The target is a bacterial SAM-dependent methyltransferase.

Target sequence: MERRGHLLIQTLHPHVACGDAPYVDGWREGSWAGFDTAFSDPAPWYFRTLESWVKLLGDSGFRLDALLEPLHPVTGKPASLLLAAQLT

Starting minibinder sequence: VNFFFTYKSPDFYLIFFPFFNLNNLDNLKYMLKTLKLLIKLVKRIRRKTGSSKALDFVIRILKRQAKSVKRRIRRAERRERRRRRRRRRRRRRR

Folding the sequences together gives this model.
């Protein structure tokens, strides 16, 4: 029996990452809107809805153990998404 | 190109997308909150699986990042105090 793998993801919350664009999966042009980065020029990036994140984990054989959406103190809205999953 | 931090071991994967506005105090506090939640989650995994070199290493890295963010918060708070003192002095002169 293989060891159970754990996956922990922290990413920009889809609510913030989406901005005013349609809420659908897809490649998006490079931008730092809604977050900072320390290291490079912006490049194209793939946007996932929250539903798509959860489906991806399930389709990959993971059970989702925790989904956290810490609220930003100024906006009162989630800006970070935390996902903890375990390989089944 | 978006940089993200990844950590991979036989029993554990961490994908971390750092984001913050370096000069914004509220974003720094939010980043610290997020790092504390990550540490809590890794500690929960460690309780379930038992200690390992990989999990202890990840906790150590996350704590180091949290400490760095705390130092930035302290610097930003000192700058804000200085600005408030300068504004009070200008108002008194008027």
């Amino acid at each position: 029996m293989e060891r159970r793998g754990h996956l922990l993801i922290q990413t920009l919350h889809p609510h913030v990452a989406c901005g005013d664009a349609p809420y659908v999966d897809g490649w998006r042009e490079g931008s730092w809107a809604g977050f900072d980065t320390a290291f490079s020029d912006p490049a194209p990036w793939y946007f996932r809805t929250l539903e798509s994140w959860v489906k991806l984990l399930g389709d990959s054989g993971f059970r989702l153990d925790a989904l956290l959406e810490p609220l930003h103190p100024v906006t009162g809205k989630p800006a970070s998404l935390l996902l903890a999953a375990q390989l089944t | 190109v978006n940089f993200f931090f990844t950590y991979k071991s036989p029993d554990f994967y961490l994908i971390f997308f750092p984001f913050f506005n370096l000069n914004n105090l509220d974003n720094l506090k939010y980043m610290l909150k997020t790092l504390k939640l990550l540490i809590k989650l890794v500690k929960r995994i460690r309780r379930k699986t038992g200690s390992s070199k990989a999990l202890d290493f990840v906790i150590r890295i996350l704590k180091r990042q949290a400490k760095s963010v705390k130092r930035r918060i302290r610097r930003a708070e000192r700058r804000e105090r200085r600005r408030r003192r300068r504004r009070r002095r200008r108002r008194r002169r008027r």

Nothing here has been measured at the bench; the structures and the effects on binding are all computed predictions.

The first trial changes binder Phe17 to Leu, which is predicted to be neutral. This loop residue follows the binder strand that pairs with a target strand. Phe lies against target Gln10 and Thr11, while Leu touches only Thr11, but both keep the backbone hydrogen bonds to Gln10. Those bonds may matter more than the ring. The starting design remains the parent sequence, the one on which new changes are made.

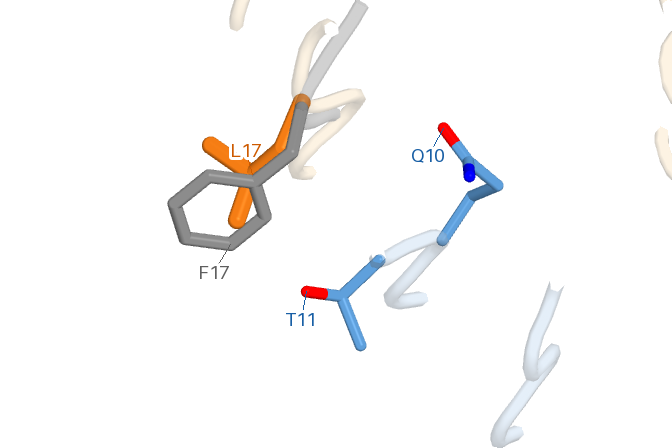
Binder Phe17 to Leu beside target Gln10 and Thr11, with the old side chain gray, the new one orange and target residues blue. These views use one predicted model apiece and draw its polar contacts as dashes; only those that persist from model to model count as bonds in the text.

Trial 2 changes binder Phe17 to Asn, and predicted affinity holds steady. The small polar side chain gives up the packing against target Gln10 and Thr11, yet the backbone bonds to Gln10 survive. This supports the idea that position 17 contributes mainly through its main chain. The parent sequence keeps Phe.

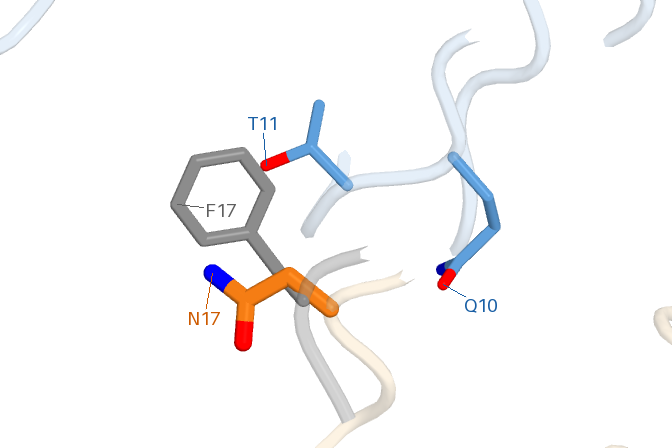
Binder Phe17 to Asn, with target Gln10 and Thr11.

In trial 3, binder Tyr30 to Thr, predicted affinity falls sharply. From the binder's first helix, Tyr nestles against target Pro70 through Pro73, Ala79 and Ser80, and hydrogen bonds to the backbone of Pro70, Ala79 and Ser80. Thr only grazes this site, and the hydrogen bonds from binder Asn27 to target His72 and binder Lys33 to target Leu71 also disappear. A short, branched side chain probably cannot reach far enough to anchor the helix. The change is discarded.

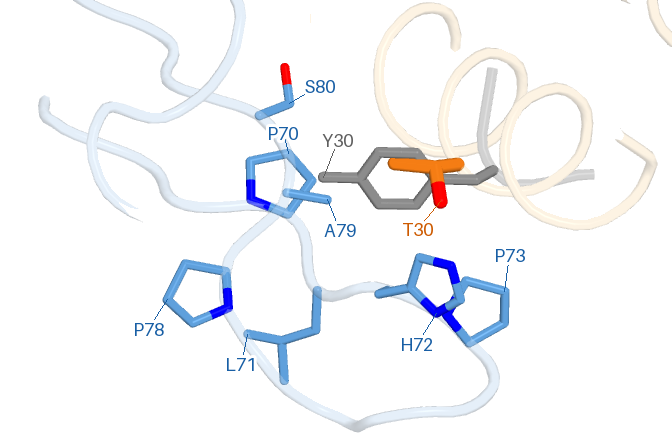
Binder Tyr30 to Thr among target Pro70 through Pro73 and Pro78 through Ser80.

Trial 4 combines binder Lys33 to Phe with Thr34 to Tyr, and the pair is strongly disfavored by the calculation. In the parent sequence, Lys33 rests on target Pro70 and bonds to the backbone of Leu71, while binder Thr34 touches target Gln10. The variant cannot be placed reliably on the target, so its contacts are unknown. Two large rings may crowd this face of the helix, but neither change can be blamed alone. Both are dropped.

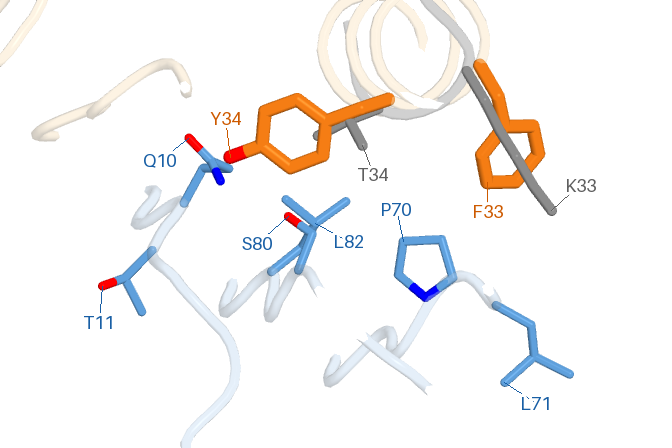
Binder Lys33 to Phe and Thr34 to Tyr, overlaid on the parent's pose, with target Gln10, Thr11, Pro70, Leu71, Ser80 and Leu82.

Binder Phe16 to Gly, in trial 5, leaves predicted affinity about the same. Phe16 sits in the pairing strand and leans on target Gln10. Gly keeps only a trace of that contact, and neighboring binder Ile15 loses touch with target Leu7. Since the whole side chain can go at little cost, the ring seems to add little to this interface. The parent sequence is unchanged.

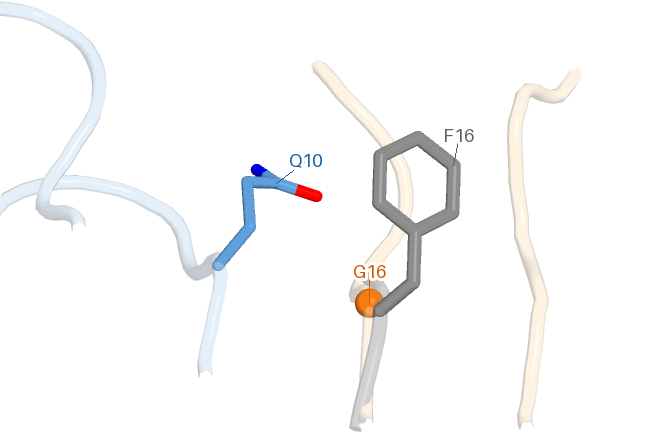
Binder Phe16 to Gly, next to target Gln10.

Trial 6 changes binder Tyr30 to His, and the variant is a better predicted binder. His still lies against target Pro70, His72 and Ala79, but trades the hydrogen bonds of Tyr for one to the Leu71 backbone and one to Ser80. Binder Thr34 also gains a bond to target Ser80, while binder Lys33 loses its bond to target Leu71. Unlike Thr, His keeps a flat ring in the site, and its two ring nitrogens may suit the nearby polar groups better than the Tyr hydroxyl does. His30 joins the parent sequence.

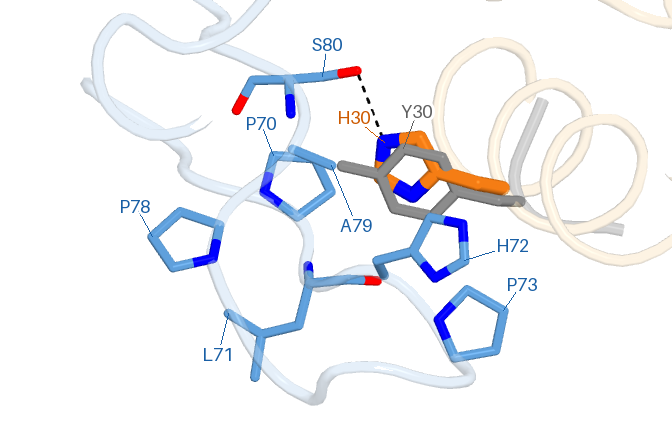
Binder Tyr30 to His among target Pro70 through Pro73 and Pro78 through Ser80.

Trial 7 pairs binder Asn2 to His with Asp26 to Ala, a combination predicted to be neutral. Asn2, in a loop, has no lasting target contact, whereas His reaches target Trp32, Phe35 and Phe39. In the first helix, Ala26 touches target Val74 just as Asp does. The new aromatic contacts bring no net predicted gain, and the charge at 26 looks dispensable, although opposing effects could cancel. Neither change is kept.

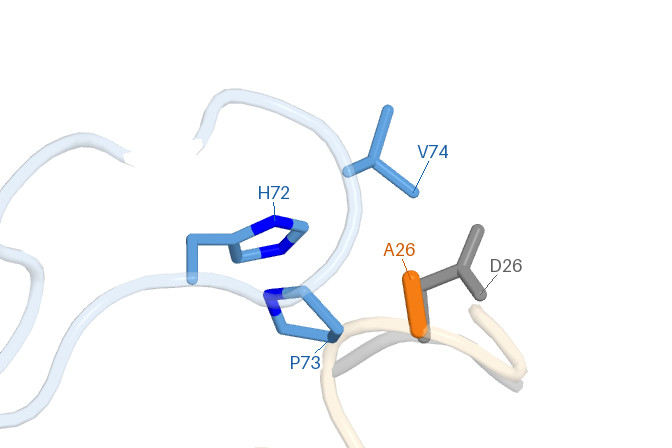
Binder Asp26 to Ala, with target His72, Pro73 and Val74.

With binder Leu37 to Gln in trial 8, predicted affinity decreases. Leu extends from the first helix to target Pro70 and Leu82. Gln keeps only the Pro70 contact, and binder Phe17 also loses its packing against target Gln10. A polar amide is probably a poor match for this greasy patch, where it would shed water without gaining a hydrogen bond. Leu stays.

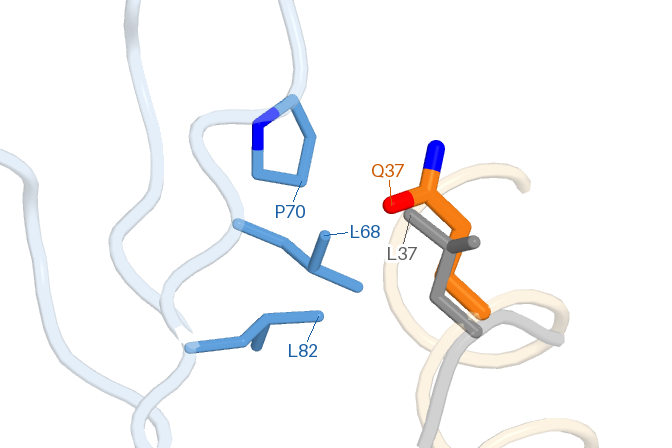
Binder Leu37 to Gln, facing target Leu68, Pro70 and Leu82.

Trial 9, binder Leu38 to Met, is neither favored nor disfavored by the calculation. Both side chains reach from the first helix to target Leu8, Gln10 and Leu82. Nearby contacts shuffle, with binder Thr34 gaining target Leu82 and binder Leu41 losing target Leu8. A flexible hydrophobic residue of similar size apparently does the same job, and the parent sequence retains Leu.

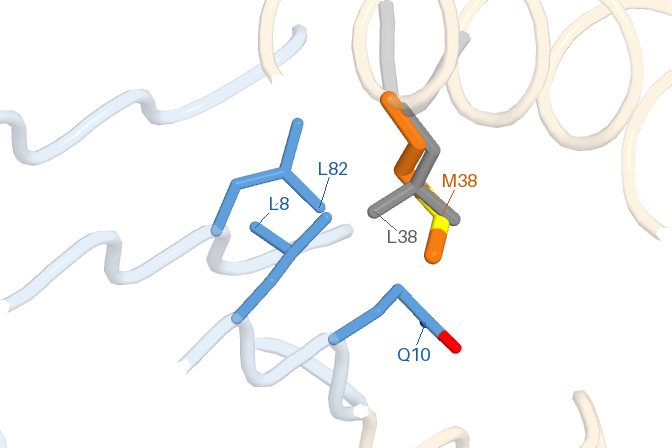
Binder Leu38 to Met, facing target Leu8, Gln10 and Leu82.

In trial 10, binder Asp26 to Ile is predicted to be strongly deleterious. Asp touches only target Val74, while Ile spreads across His72, Pro73 and Val74. Binder His30 gains target Pro73, and binder Phe17 loses its packing against target Gln10. These contacts do not explain so large a drop. A bulky, branched residue may sit awkwardly against the target loop where Asp and Ala fit. The change is rejected.

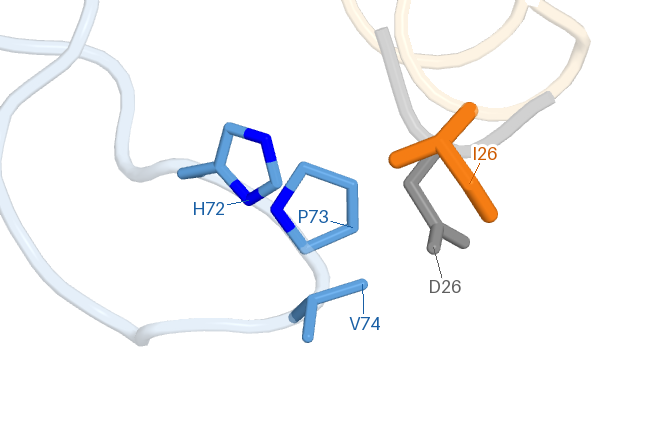
Binder Asp26 to Ile, with target His72, Pro73 and Val74.

Trial 11 makes two binder changes, Asn27 to Gln and Lys33 to Trp, and yields a far poorer predicted binder. In the parent sequence, Asn27 hydrogen bonds to target His72, and Lys33 lies against target Pro70. No trustworthy bound arrangement emerges for the variant. This trial and trial 4 both put an aromatic ring at 33, which suggests that bulk there is unwelcome, but each includes a second change that could be responsible. The parent sequence stands.

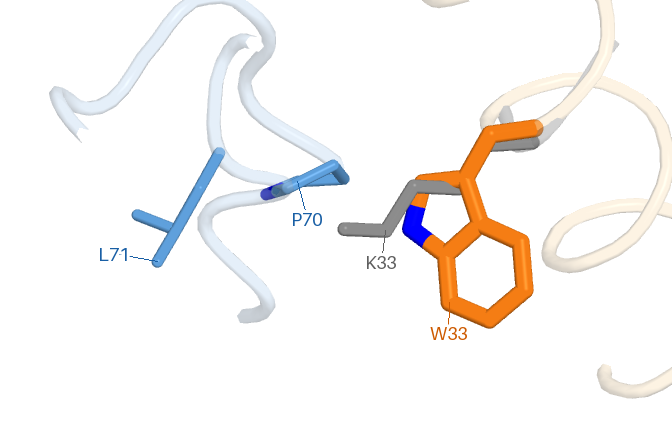
Binder Lys33 to Trp, near target Pro70 and Leu71.

Binder Leu37 to Val, in trial 12, has no appreciable effect on predicted affinity. The shorter side chain loses target Pro70 but keeps Leu82, and binder Thr34 settles against target Ser80. Gln at this position keeps the opposite contact and is disfavored, so hydrophobic character and contact with target Leu82 seem more important than length. Val is not carried forward.

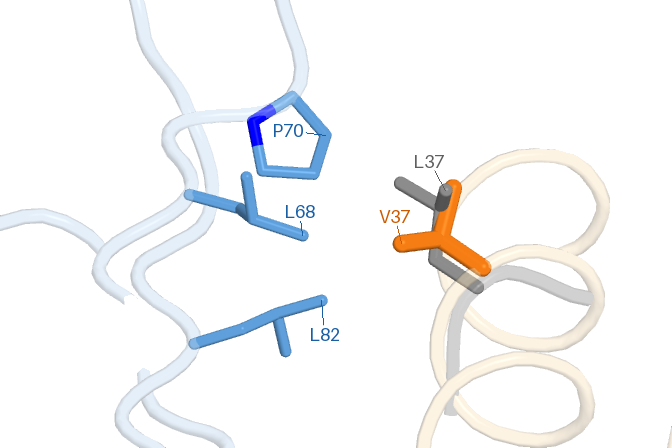
Binder Leu37 to Val, facing target Leu68, Pro70 and Leu82.

Trial 13 combines binder Asn2 to His with Thr34 to Val, and predicted affinity rises. Position 2 makes no persistent target contact before or after. Val gives up the hydrogen bond from Thr to target Ser80 and only brushes Gln10, Pro70, Ser80 and Leu82. Meanwhile binder His30 gains target Pro73, and binder Leu37 gains target Leu68. Swapping a hydroxyl for a methyl may let the helix seat more snugly on this largely nonpolar surface. Neither change is tested alone, however, so the credit belongs to the pair. Both enter the parent sequence.

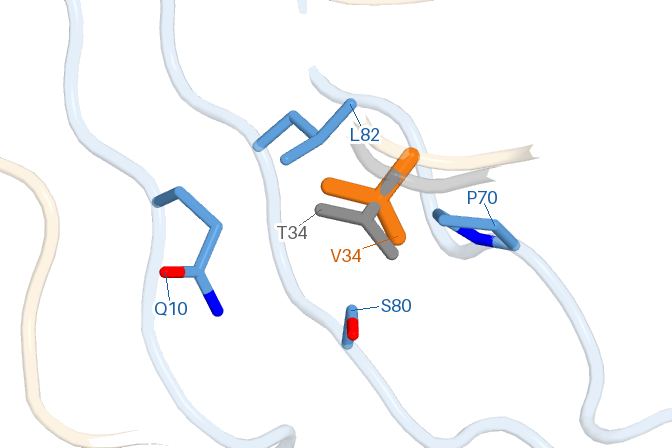
Binder Thr34 to Val, with target Gln10, Pro70, Ser80 and Leu82.

In trial 14, binder Phe17 to Asp and Arg87 to Gly are together disfavored by the calculation. In the current parent sequence, Phe17 contacts target Ile9, Gln10, Thr11 and Trp53. Asp keeps backbone bonding to Gln10 but packs only against Thr11, and binder Phe20 loses target Val16. Position 87, in the binder's second helix, has no stable target contact in either form. Since Asn is tolerated at 17 in trial 2, the cost may come from placing a charge near nonpolar residues, or from Gly weakening its helix. Both changes are dropped.

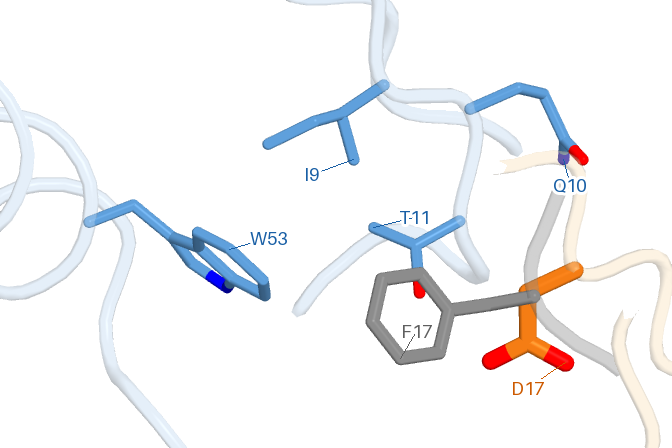
Binder Phe17 to Asp, with target Ile9, Gln10, Thr11 and Trp53.

Trial 15 joins binder Pro18 to Phe with Asp26 to Ala, and predicted affinity is essentially unchanged. Loop residue Pro18 rests against target Trp32, whereas Phe merely skims Gln10 and Ser80. Ala26 loosens the contact with target Val74, staying just within reach of it, His72 and Pro73. Neither original contact appears essential, and a small residue again seems acceptable at 26. The parent sequence takes neither change.

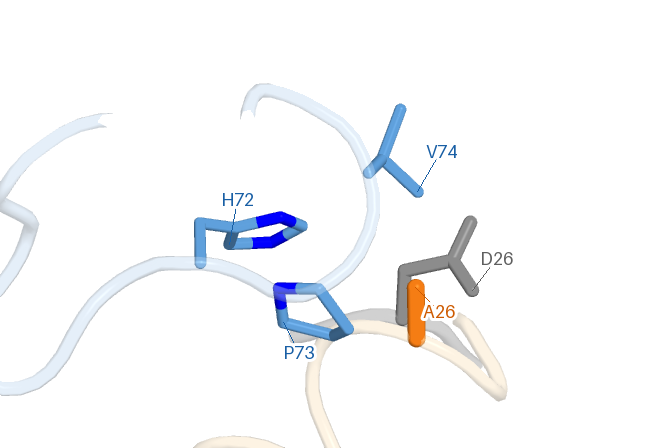
Binder Asp26 to Ala, beside target His72, Pro73 and Val74.

Trial 16 applies binder Phe17 to Leu to the current parent sequence, and the change is predicted to be neutral. Leu loses the packing against target Ile9, Gln10 and Trp53, but keeps Thr11 and the backbone bond to Gln10. Elsewhere, binder Lys33 regains its bond to target Leu71, and binder Leu38 loses target Gln10. Even with its broader contacts in this background, the ring appears replaceable. Phe is retained.

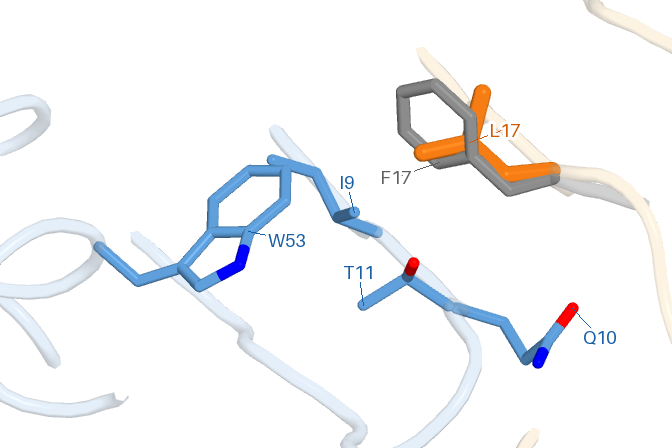
Binder Phe17 to Leu, with target Ile9, Gln10, Thr11 and Trp53.

The best design overall carries Asn2 to His, Tyr30 to His and Thr34 to Val. It is a better predicted binder than the starting design, and its interface is modelled with confidence.

Final sequence: VHFFFTYKSPDFYLIFFPFFNLNNLDNLKHMLKVLKLLIKLVKRIRRKTGSSKALDFVIRILKRQAKSVKRRIRRAERRERRRRRRRRRRRRRR

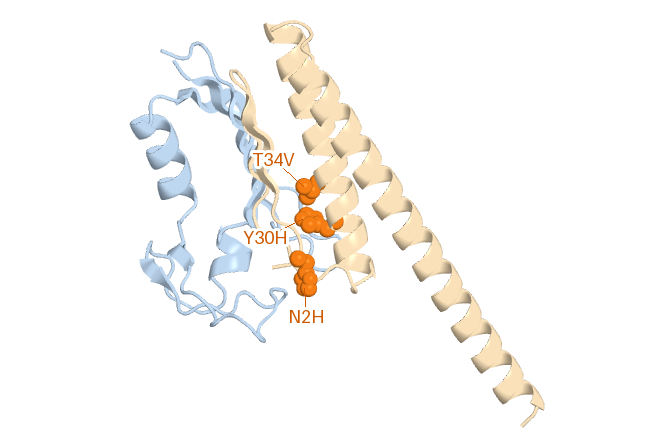
The final complex, with the target pale blue, the binder pale orange and the side chains that differ from the start shown as orange spheres.

The predictions favor a binder that holds this target with a strand and a helix. Binder residues 11, 13, 15 and 17 form backbone hydrogen bonds along target His6, Leu8 and Gln10. Where tested, the side chains here are forgiving: position 16 tolerates Gly, and position 17 accepts Phe, Leu or Asn, though Asp is suspect.

The helix is more demanding. At binder position 30, the predictions favor a ring that can hydrogen bond near target Leu71 and Ser80, with His ahead of Tyr and Thr far behind. Binder positions 37, 38 and 41 cover target Leu8, Leu68 and Leu82 with hydrophobic side chains; Leu or Val serves at 37, and Leu or Met at 38. Small, nonpolar Val is favored at 34, at least alongside His2, and Asp or Ala fits at 26. The calculations argue against Ile at 26 and polar Gln at 37 and, less certainly because the changes come in pairs, against large aromatic residues at 33 and 34 or lengthening Asn27.